Side-chain swaps in a nanobody against glycine cleavage system protein H

The starting design is a nanobody (VHH) modelled against bacterial glycine cleavage system protein H. All structures and binding outcomes here are computed, and none has been checked by experiment.

Target: MNPDRLVFPDDLYYDQKHGWASIDNNVVTQGLTDFGQFIAGNIIFIELPIIGKEMIQGKNLLSIESGKWVGRLPAIISGKIIAINEDLRRKPSLINESPYKKGWFVKMEISNQQEILKLMGSGTDLLNDFIKIEIERYKNIFE

Starting binder: DVQLVESGGGLVQPGGSLRLSCAASESISSIKSFAWYRQGPGEQRELVAVIIGGTTTAYADSVKGRFTISRDNAKNMVYLLMSNLRPEDTAVYYCNRWLKGPWGQGTQVTVSS

Here is the predicted structure of the unmutated complex.
Amino acid sequence: MNPDRLVFPDDLYYDQKHGWASIDNNVVTQGLTDFGQFIAGNIIFIELPIIGKEMIQGKNLLSIESGKWVGRLPAIISGKIIAINEDLRRKPSLINESPYKKGWFVKMEISNQQEILKLMGSGTDLLNDFIKIEIERYKNIFE
Amino acid sequence: DVQLVESGGGLVQPGGSLRLSCAASESISSIKSFAWYRQGPGEQRELVAVIIGGTTTAYADSVKGRFTISRDNAKNMVYLLMSNLRPEDTAVYYCNRWLKGPWGQGTQVTVSS
């Protein structure tokens, strides 16, 4: 797999744990990037948070499971869970098939807007440098 | 690409106020984010404020509570209202699409008694 084919859409924001955020009117939609779903493998299970839960940036948001990996993903921003993607309970592979559309995880109402400054944008040197490091870290998967 | 031209800088006494303007060459209604940056003498360019959409804003700690970023899509303008100015706010100020280039010429703000 050529890692240069992995997609990072414009107008999204990224953390260092392969999360993406779409920000609209103080509401964040969070999911797993194309890179993140590729290195995780086929997702077979997700444990979604409860609506109304208060999240803290960098702390555990949810758990996902694939055939080769079980892990926790952090909240990309502090906020209150206002929606969850129920389709992922029945078809968690939507995370692999449609990471930026049907594969979204949660929507959160932002509780600390200043945390936006810690995110990376598409096409920035910061994001590009992060991706180069992660390609090397996971080089055996891209072989 | 949208061209952005900064204006409104000048010489101001400590405690004073200025409003910087950022004029866009085309409609900005479809552009999600804008930011103001500044660069003091011998310093690296630093982020000052960002606006995403119409109401989501964030500020560097050094200016929080004193500076306000805003936008007017009808006029194709982005603004930085600076109040309670201090000598350390002296810099060339740049407007840009957040996390994207290129850079304009900037507008000089000098805070001196």
């Amino acid at each position: 797999m050529n890692p240069d084919r992995l997609v990072f859409p414009d107008d999204l924001y990224y953390d260092q744990k392969h999360g993406w955020a779409s920000i609209d009117n103080n509401v964040v939609t969070q999911g797993l990037t194309d890179f993140g779903q590729f290195i995780a493998g086929n997702i077979i299970f997700i444990e979604l948070p409860i609506i109304g839960k208060e999240m803290i940036q960098g702390k555990n948001l949810l758990s996902i499971e694939s055939g080769k990996w079980v892990g926790r993903l952090p909240a990309i921003i502090s906020g209150k869970i206002i929606a969850i993607n129920e389709d992922l309970r029945r078809k968690p592979s939507l995370i692999n098939e449609s990471p930026y559309k049907k594969g979204w995880f949660v929507k959160m109402e932002i509780s600390n807007q200043q945390e936006i400054l810690k995110l990376m944008g598409s096409g920035t040197d910061l994001l590009n440098d992060f991706i180069k490091i992660e390609i090397e870290r996971y080089k055996n998967i891209f072989e | 690409d949208v061209q952005l031209v900064e204006s409104g800088g000048g010489l101001v006494q400590p405690g004073g106020s200025l409003r910087l303007s950022c004029a866009a060459s085309e409609s900005i209604s479809s552009i999600k984010s804008f930011a103001w940056y500044r660069q003091g003498p011998g310093e690296q360019r630093e982020l000052v404020a960002v606006i995403i959409g119409g109401t989501t804003t964030a500020y560097a700690d050094s200016v929080k509570g004193r500076f306000t970023i805003s936008r007017d899509n009808a006029k194709n303008m982005v603004y930085l209202l600076m109040s309670n100015l201090r000598p350390e706010d002296t810099a060339v100020y740049y407007c840009n699409r957040w996390l994207k280039g290129p850079w304009g010429q900037g507008t000089q703000v000098t805070v001196s008694s």

Numbering is sequential along each chain rather than by an antibody scheme, and swaps are always in the binder. CDR2 residues Ile52 and Thr56 to Tyr59 lie against target Ile23, Asn26 and a helix carrying Gln113, Gln114, Ile116 and Leu117. In CDR3, Trp98 and Leu99 rest on target Tyr13, and Lys100 pairs with target Asp10. Each variant is built on and compared with the best design so far, called the reference.

1. The binder bearing tyrosine in place of Lys32, aspartate in place of Ser33, proline in place of Thr57 and tyrosine in place of Leu99 is predicted to bind worse than the reference. No reliable pose emerges. Proline lacks an amide hydrogen and may disturb the backbone hydrogen bond from position 57 to target Gln113.

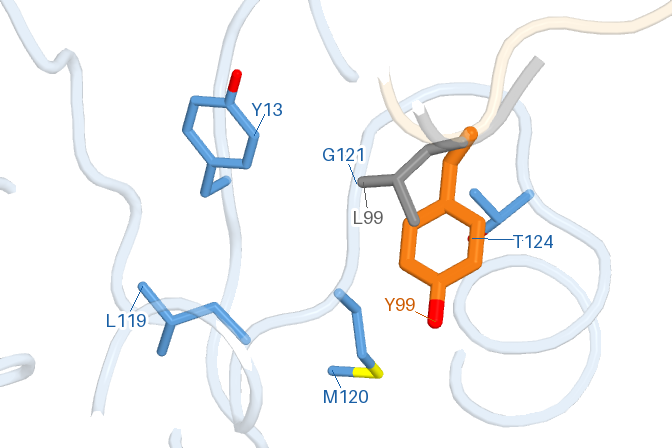
Tyrosine in place of Leu99 near target Tyr13, Gly121 and Thr124, with the old side chain gray, the new orange and target residues blue. In every panel, a dashed line is a polar contact in that particular model; the text counts only contacts that most of the models share.

2. For glycine in place of Ser30 in CDR1, predicted binding is about steady. Neither residue keeps contact with the target. Binder Leu99 loses its packing on target Tyr13 at no evident cost.

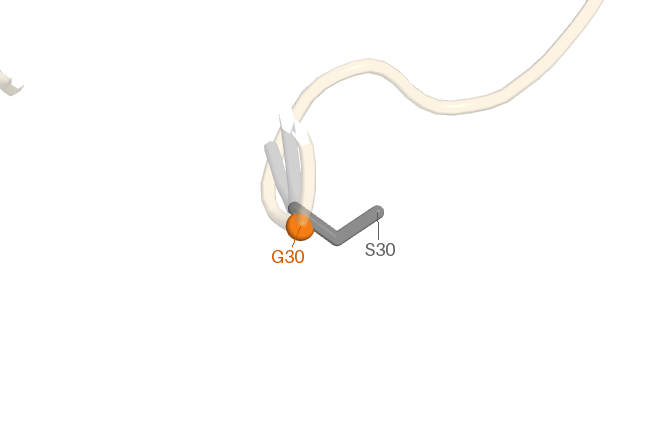
Glycine in place of Ser30, with no target residue near enough to draw.

3. This variant has leucine in place of Ser33, isoleucine in place of Thr57, phenylalanine in place of Tyr59 and isoleucine in place of Leu99; predicted affinity decreases. Its placement is uncertain. Positions 57 and 59 bonded to target Gln113 and Gln114 through backbone atoms, which remain, so the contacts give no clear explanation.

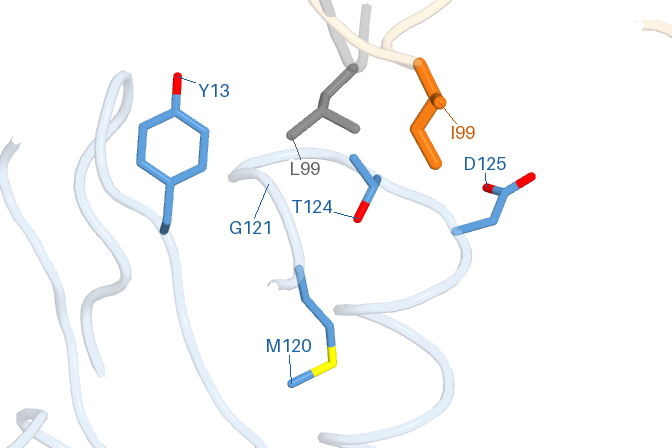
Isoleucine in place of Leu99 near target Tyr13, Gly121 and Thr124.

4. The binder bearing serine in place of Gly53, asparagine in place of Trp98 and glutamate in place of Leu99 is predicted to bind better, and becomes the reference. Where glycine made no lasting contact, Ser53 hydrogen-bonds to target Asp24 and the Ile23 backbone. Asn98 only grazes target Tyr13, while Glu99 still rests on target Thr124. Binder Lys32 gains contacts with target Asp11 and Ser22. The new polar bonds may outweigh the lost hydrophobic packing, though no swap is isolated.

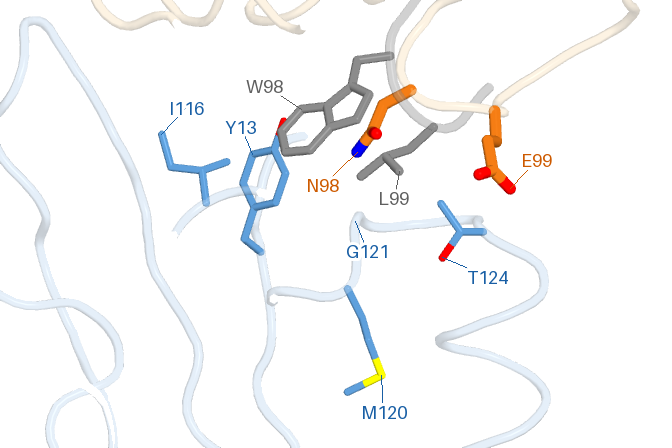
Glutamate in place of Leu99 and asparagine in place of Trp98 near target Tyr13, Ile116 and Thr124.

5. For asparagine in place of Ser53, glycine in place of Thr56, phenylalanine in place of Tyr59 and methionine in place of Asn98, predicted binding is much lower. The model cannot place this binder confidently. Glycine removes the side chain that lay against target Ile23 and Gln113, and asparagine may not reproduce serine's hydrogen bonds.

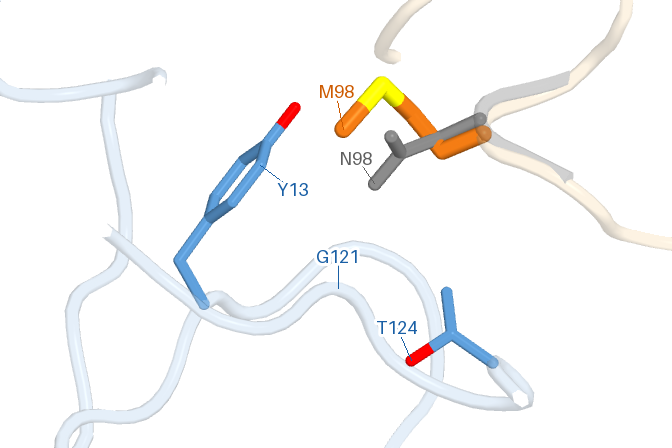
Methionine in place of Asn98 near target Tyr13, Gly121 and Thr124.

6. This variant has serine in place of Thr57, valine in place of Ala58, lysine in place of Asn98 and glycine in place of Lys100; predicted affinity falls sharply, with no dependable pose. Glycine cannot keep the salt bridge to target Asp10, and valine may crowd target Gln114 and Leu117.

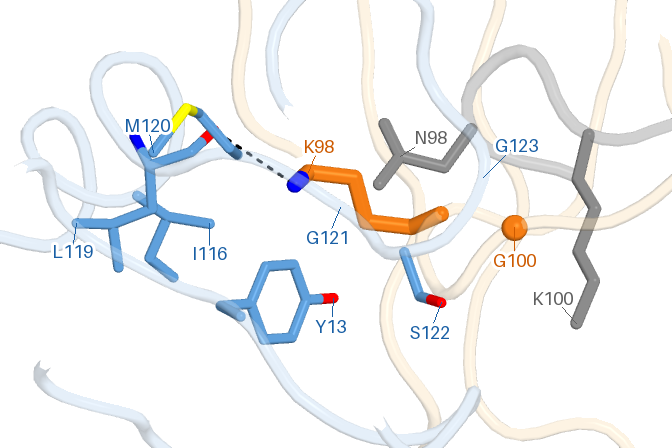
Lysine in place of Asn98 and glycine in place of Lys100 near target Tyr13, Gly121 and Ser122.

7. The binder bearing glycine in place of Ser30, now on the variant 4 background, is predicted to stick about as well as the reference. The position again stays clear of the target.

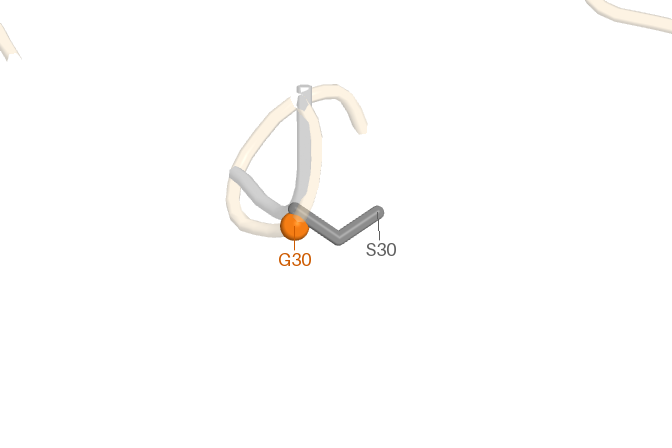
Glycine in place of Ser30, with no target residue within drawing range.

8. For alanine in place of Ser29, threonine in place of Ser33 and arginine in place of Lys100, predicted binding is essentially unchanged, and the reference stays. Position 29 remains out of contact, and threonine, like serine, only brushes target Tyr13. Arginine keeps the salt bridge to target Asp10, suggesting that either positive side chain serves.

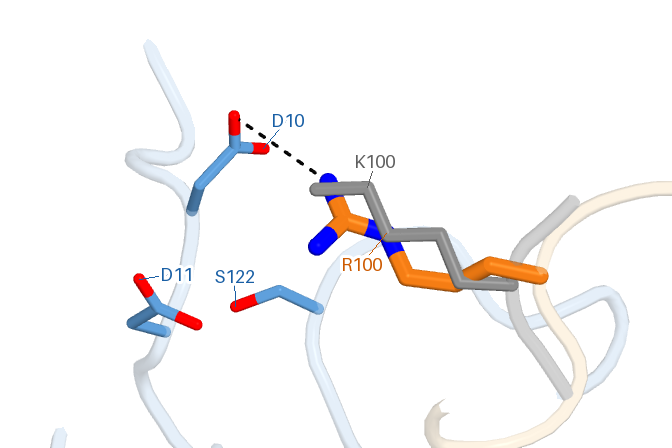
Arginine in place of Lys100 near target Asp10, Asp11 and Ser122.

9. This variant has asparagine in place of Ser53, leucine in place of Thr56, histidine in place of Ala58 and glutamine in place of Tyr59; predicted affinity drops steeply. No convincing complex forms. Leucine lacks the hydroxyl available to bond with the target Asn26 backbone, and histidine may be too large for alanine's place against the helix.

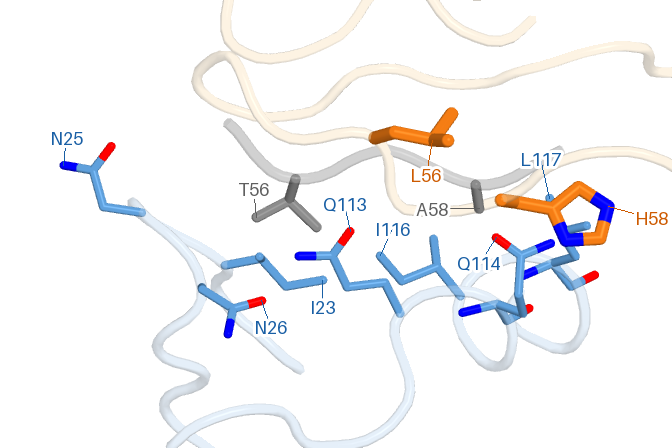
Leucine in place of Thr56 and histidine in place of Ala58, overlaid on the earlier pose near target Asn26, Gln114 and Leu117.

10. The binder bearing proline in place of Val50, serine in place of Thr57 and phenylalanine in place of Tyr59 is predicted to bind far worse. Its pose is unresolved. Val50 only skimmed target Tyr13, Ile116 and Leu117, so proline may act by distorting the strand leading into CDR2.

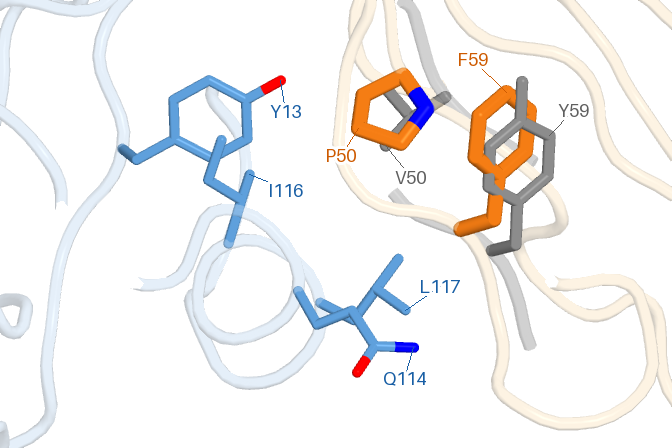
Phenylalanine in place of Tyr59 and proline in place of Val50 near target Tyr13, Gln114 and Leu117.

11. For valine in place of Ser33, asparagine in place of Thr57, leucine in place of Ala58 and aspartate in place of Asn98, predicted binding is far lower, without a settled pose. Positions 33 and 98 made only marginal contact, so disruption beside target Gln113, Gln114 and Leu117 seems the likelier cause.

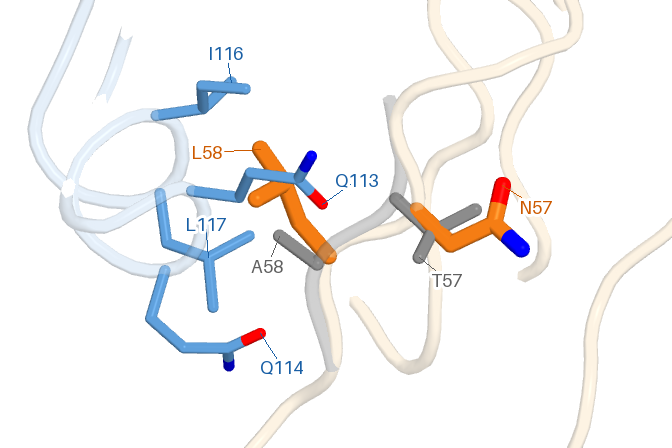
Leucine in place of Ala58 and asparagine in place of Thr57, overlaid on the earlier pose near target Gln113, Gln114 and Leu117.

12. This variant has asparagine in place of Ser53, serine in place of Thr55, proline in place of Ala58 and arginine in place of Tyr59; predicted affinity decreases greatly. No trustworthy pose results. Thr55 had hydrogen-bonded to target Asn25, and proline sits between the residues whose backbones held the target helix, possibly misaligning both.

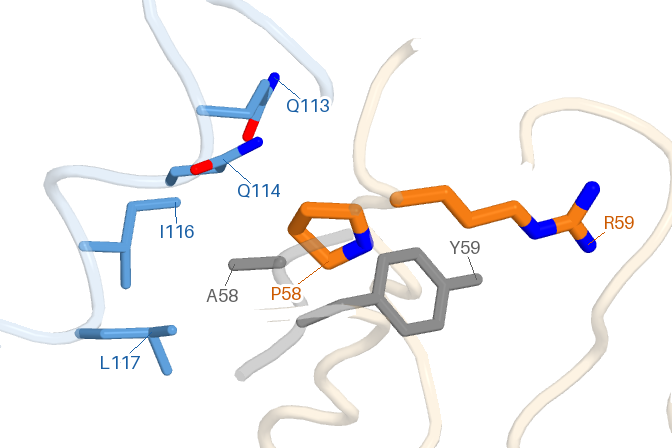
Proline in place of Ala58 and arginine in place of Tyr59 near target Gln113, Gln114 and Leu117.

13. The binder bearing glycine in place of Ser33, isoleucine in place of Val50, tryptophan in place of Ser53 and aspartate in place of Asn98 is predicted to stick much less well. It docks without confidence. Of the replaced residues, only Ser53 made substantial contact, and an indole may not fit beside target Ile23 and Asp24.

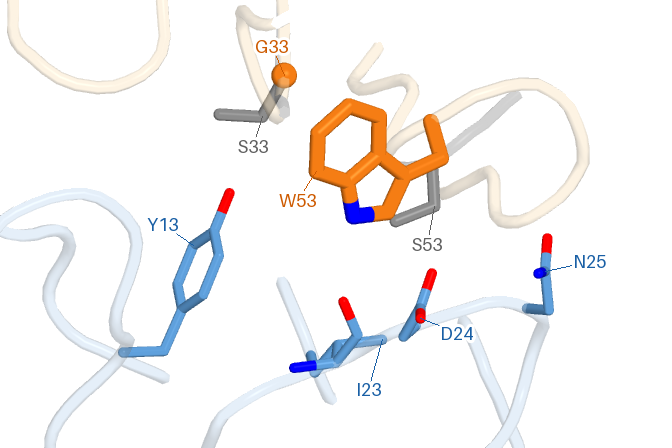
Tryptophan in place of Ser53 and glycine in place of Ser33, overlaid on the earlier pose near target Tyr13, Ile23 and Asp24.

14. For asparagine in place of Thr56, proline in place of Ala58, tryptophan in place of Tyr59 and leucine in place of Asn98, predicted binding is much lower. The arrangement is again uncertain. Three swaps fall in the stretch that held target Asn26, Gln113 and Gln114, and their effects cannot be separated.

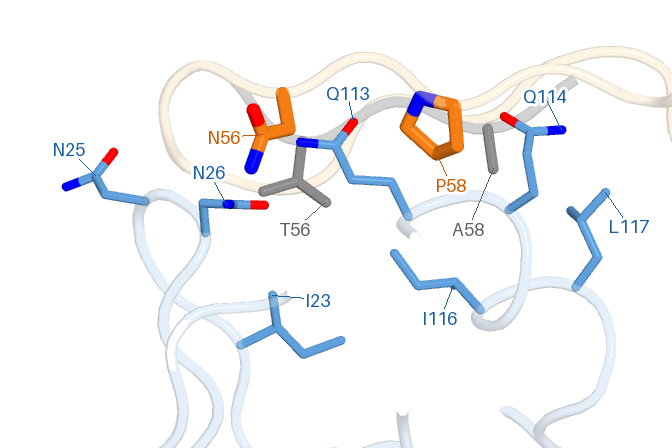
Asparagine in place of Thr56 and proline in place of Ala58, overlaid on the earlier pose near target Asn26, Gln113 and Gln114.

15. This variant has isoleucine in place of Ser33; predicted affinity increases, and it becomes the reference. Serine scarcely reached target Tyr13, whereas isoleucine packs against both that ring and target Asp11. The swap stands alone, and the gain probably reflects added nonpolar contact. Leucine and valine here, in variants 3 and 11, came with other swaps that may have masked any benefit.

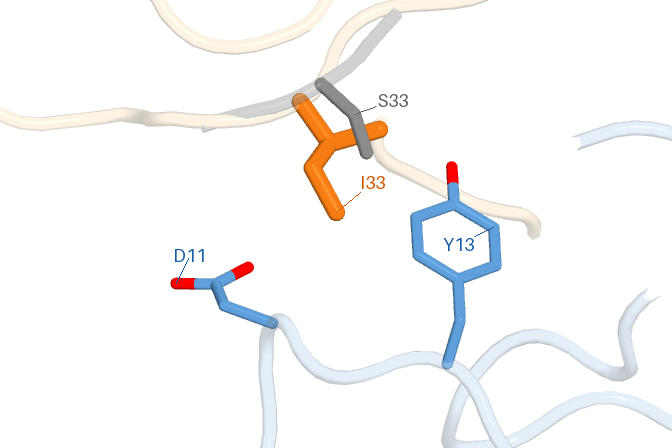
Isoleucine in place of Ser33 near target Asp11 and Tyr13.

16. The binder bearing threonine in place of Lys32, valine in place of Ile52 and serine in place of Thr56 is predicted to bind far worse, with no credible pose. In the reference, Lys32 hydrogen-bonds to target Ser22 and the Ile23 backbone and forms a salt bridge with Asp24. Short, neutral threonine is unlikely to replace that network. The other swaps each trim a carbon from side chains touching target Ile23.

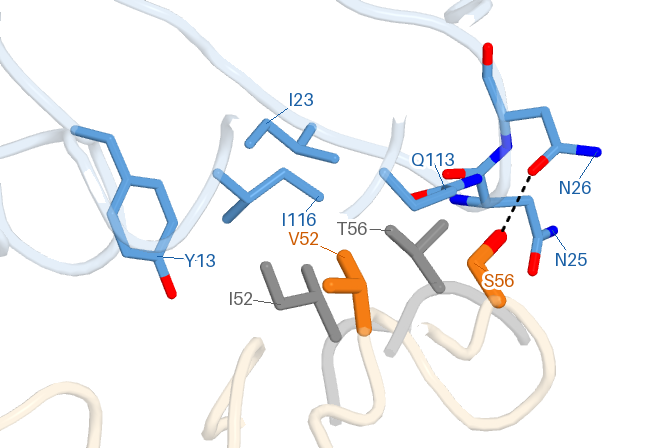
Serine in place of Thr56 and valine in place of Ile52 near target Tyr13, Ile23 and Asn26.

17. For glycine in place of Ser30, valine in place of Ile52, glutamine in place of Gly54 and isoleucine in place of Thr55, predicted binding is higher, and all four swaps are kept. Ile55 packs on target Asn25, which Thr55 only grazed in the reference. Gln54 and Gly30 newly brush target Asn25 and Asp11, respectively, and binder Lys32 gains a backbone hydrogen bond to Asp11. These additions may offset the loss of contact between position 52 and target Ile116, and of bonds from Lys32 and Ser53 to target Ile23. Val52 is tolerated here, which points to the other swaps in variant 16.

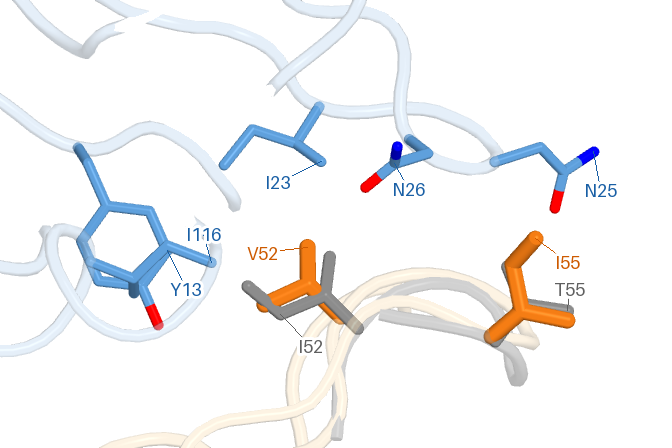
Valine in place of Ile52 and isoleucine in place of Thr55 near target Tyr13, Ile23 and Asn25.

The best design is variant 17, which also carries the swaps of variants 4 and 15. It is predicted to bind far better than the start, with moderate confidence in its interface.

Final binder: DVQLVESGGGLVQPGGSLRLSCAASESISGIKIFAWYRQGPGEQRELVAVIVSQITTAYADSVKGRFTISRDNAKNMVYLLMSNLRPEDTAVYYCNRNEKGPWGQGTQVTVSS

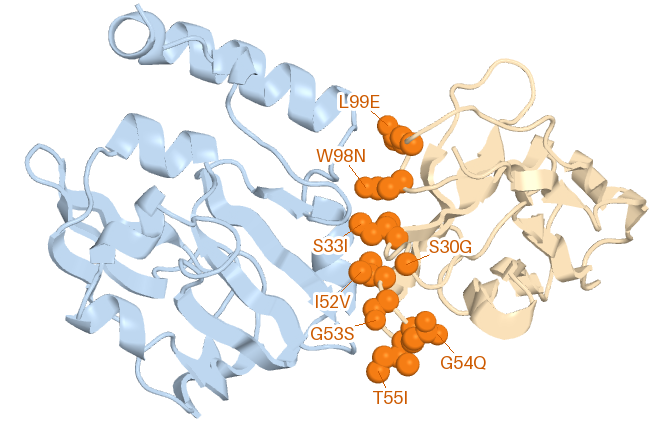
The final complex, with the target pale blue, the binder pale orange and side chains that differ from the start as orange spheres.

The predictions favor positive side chains facing the target's acidic residues: lysine at binder position 32 for Asp11, Ser22 and Asp24, and lysine or arginine at 100 for Asp10. They favor branched nonpolar residues at 33 and 52 against target Tyr13 and at 55 against Asn25, with a small hydroxyl at 53 beside Asp24 and Asn25. Isoleucine at 33 is the only gain shown in isolation. Positions 98 and 99 accept polar residues, and 30 accepts serine or glycine.

Binder Thr56, Thr57, Ala58 and Tyr59 hold target Asn26 and the helix and appear best left intact. Every variant altering them has lower predicted binding, although each carries several swaps. The predictions likewise argue against proline in CDR2, added bulk at 53 or 58, and loss of charge at 32 or 100.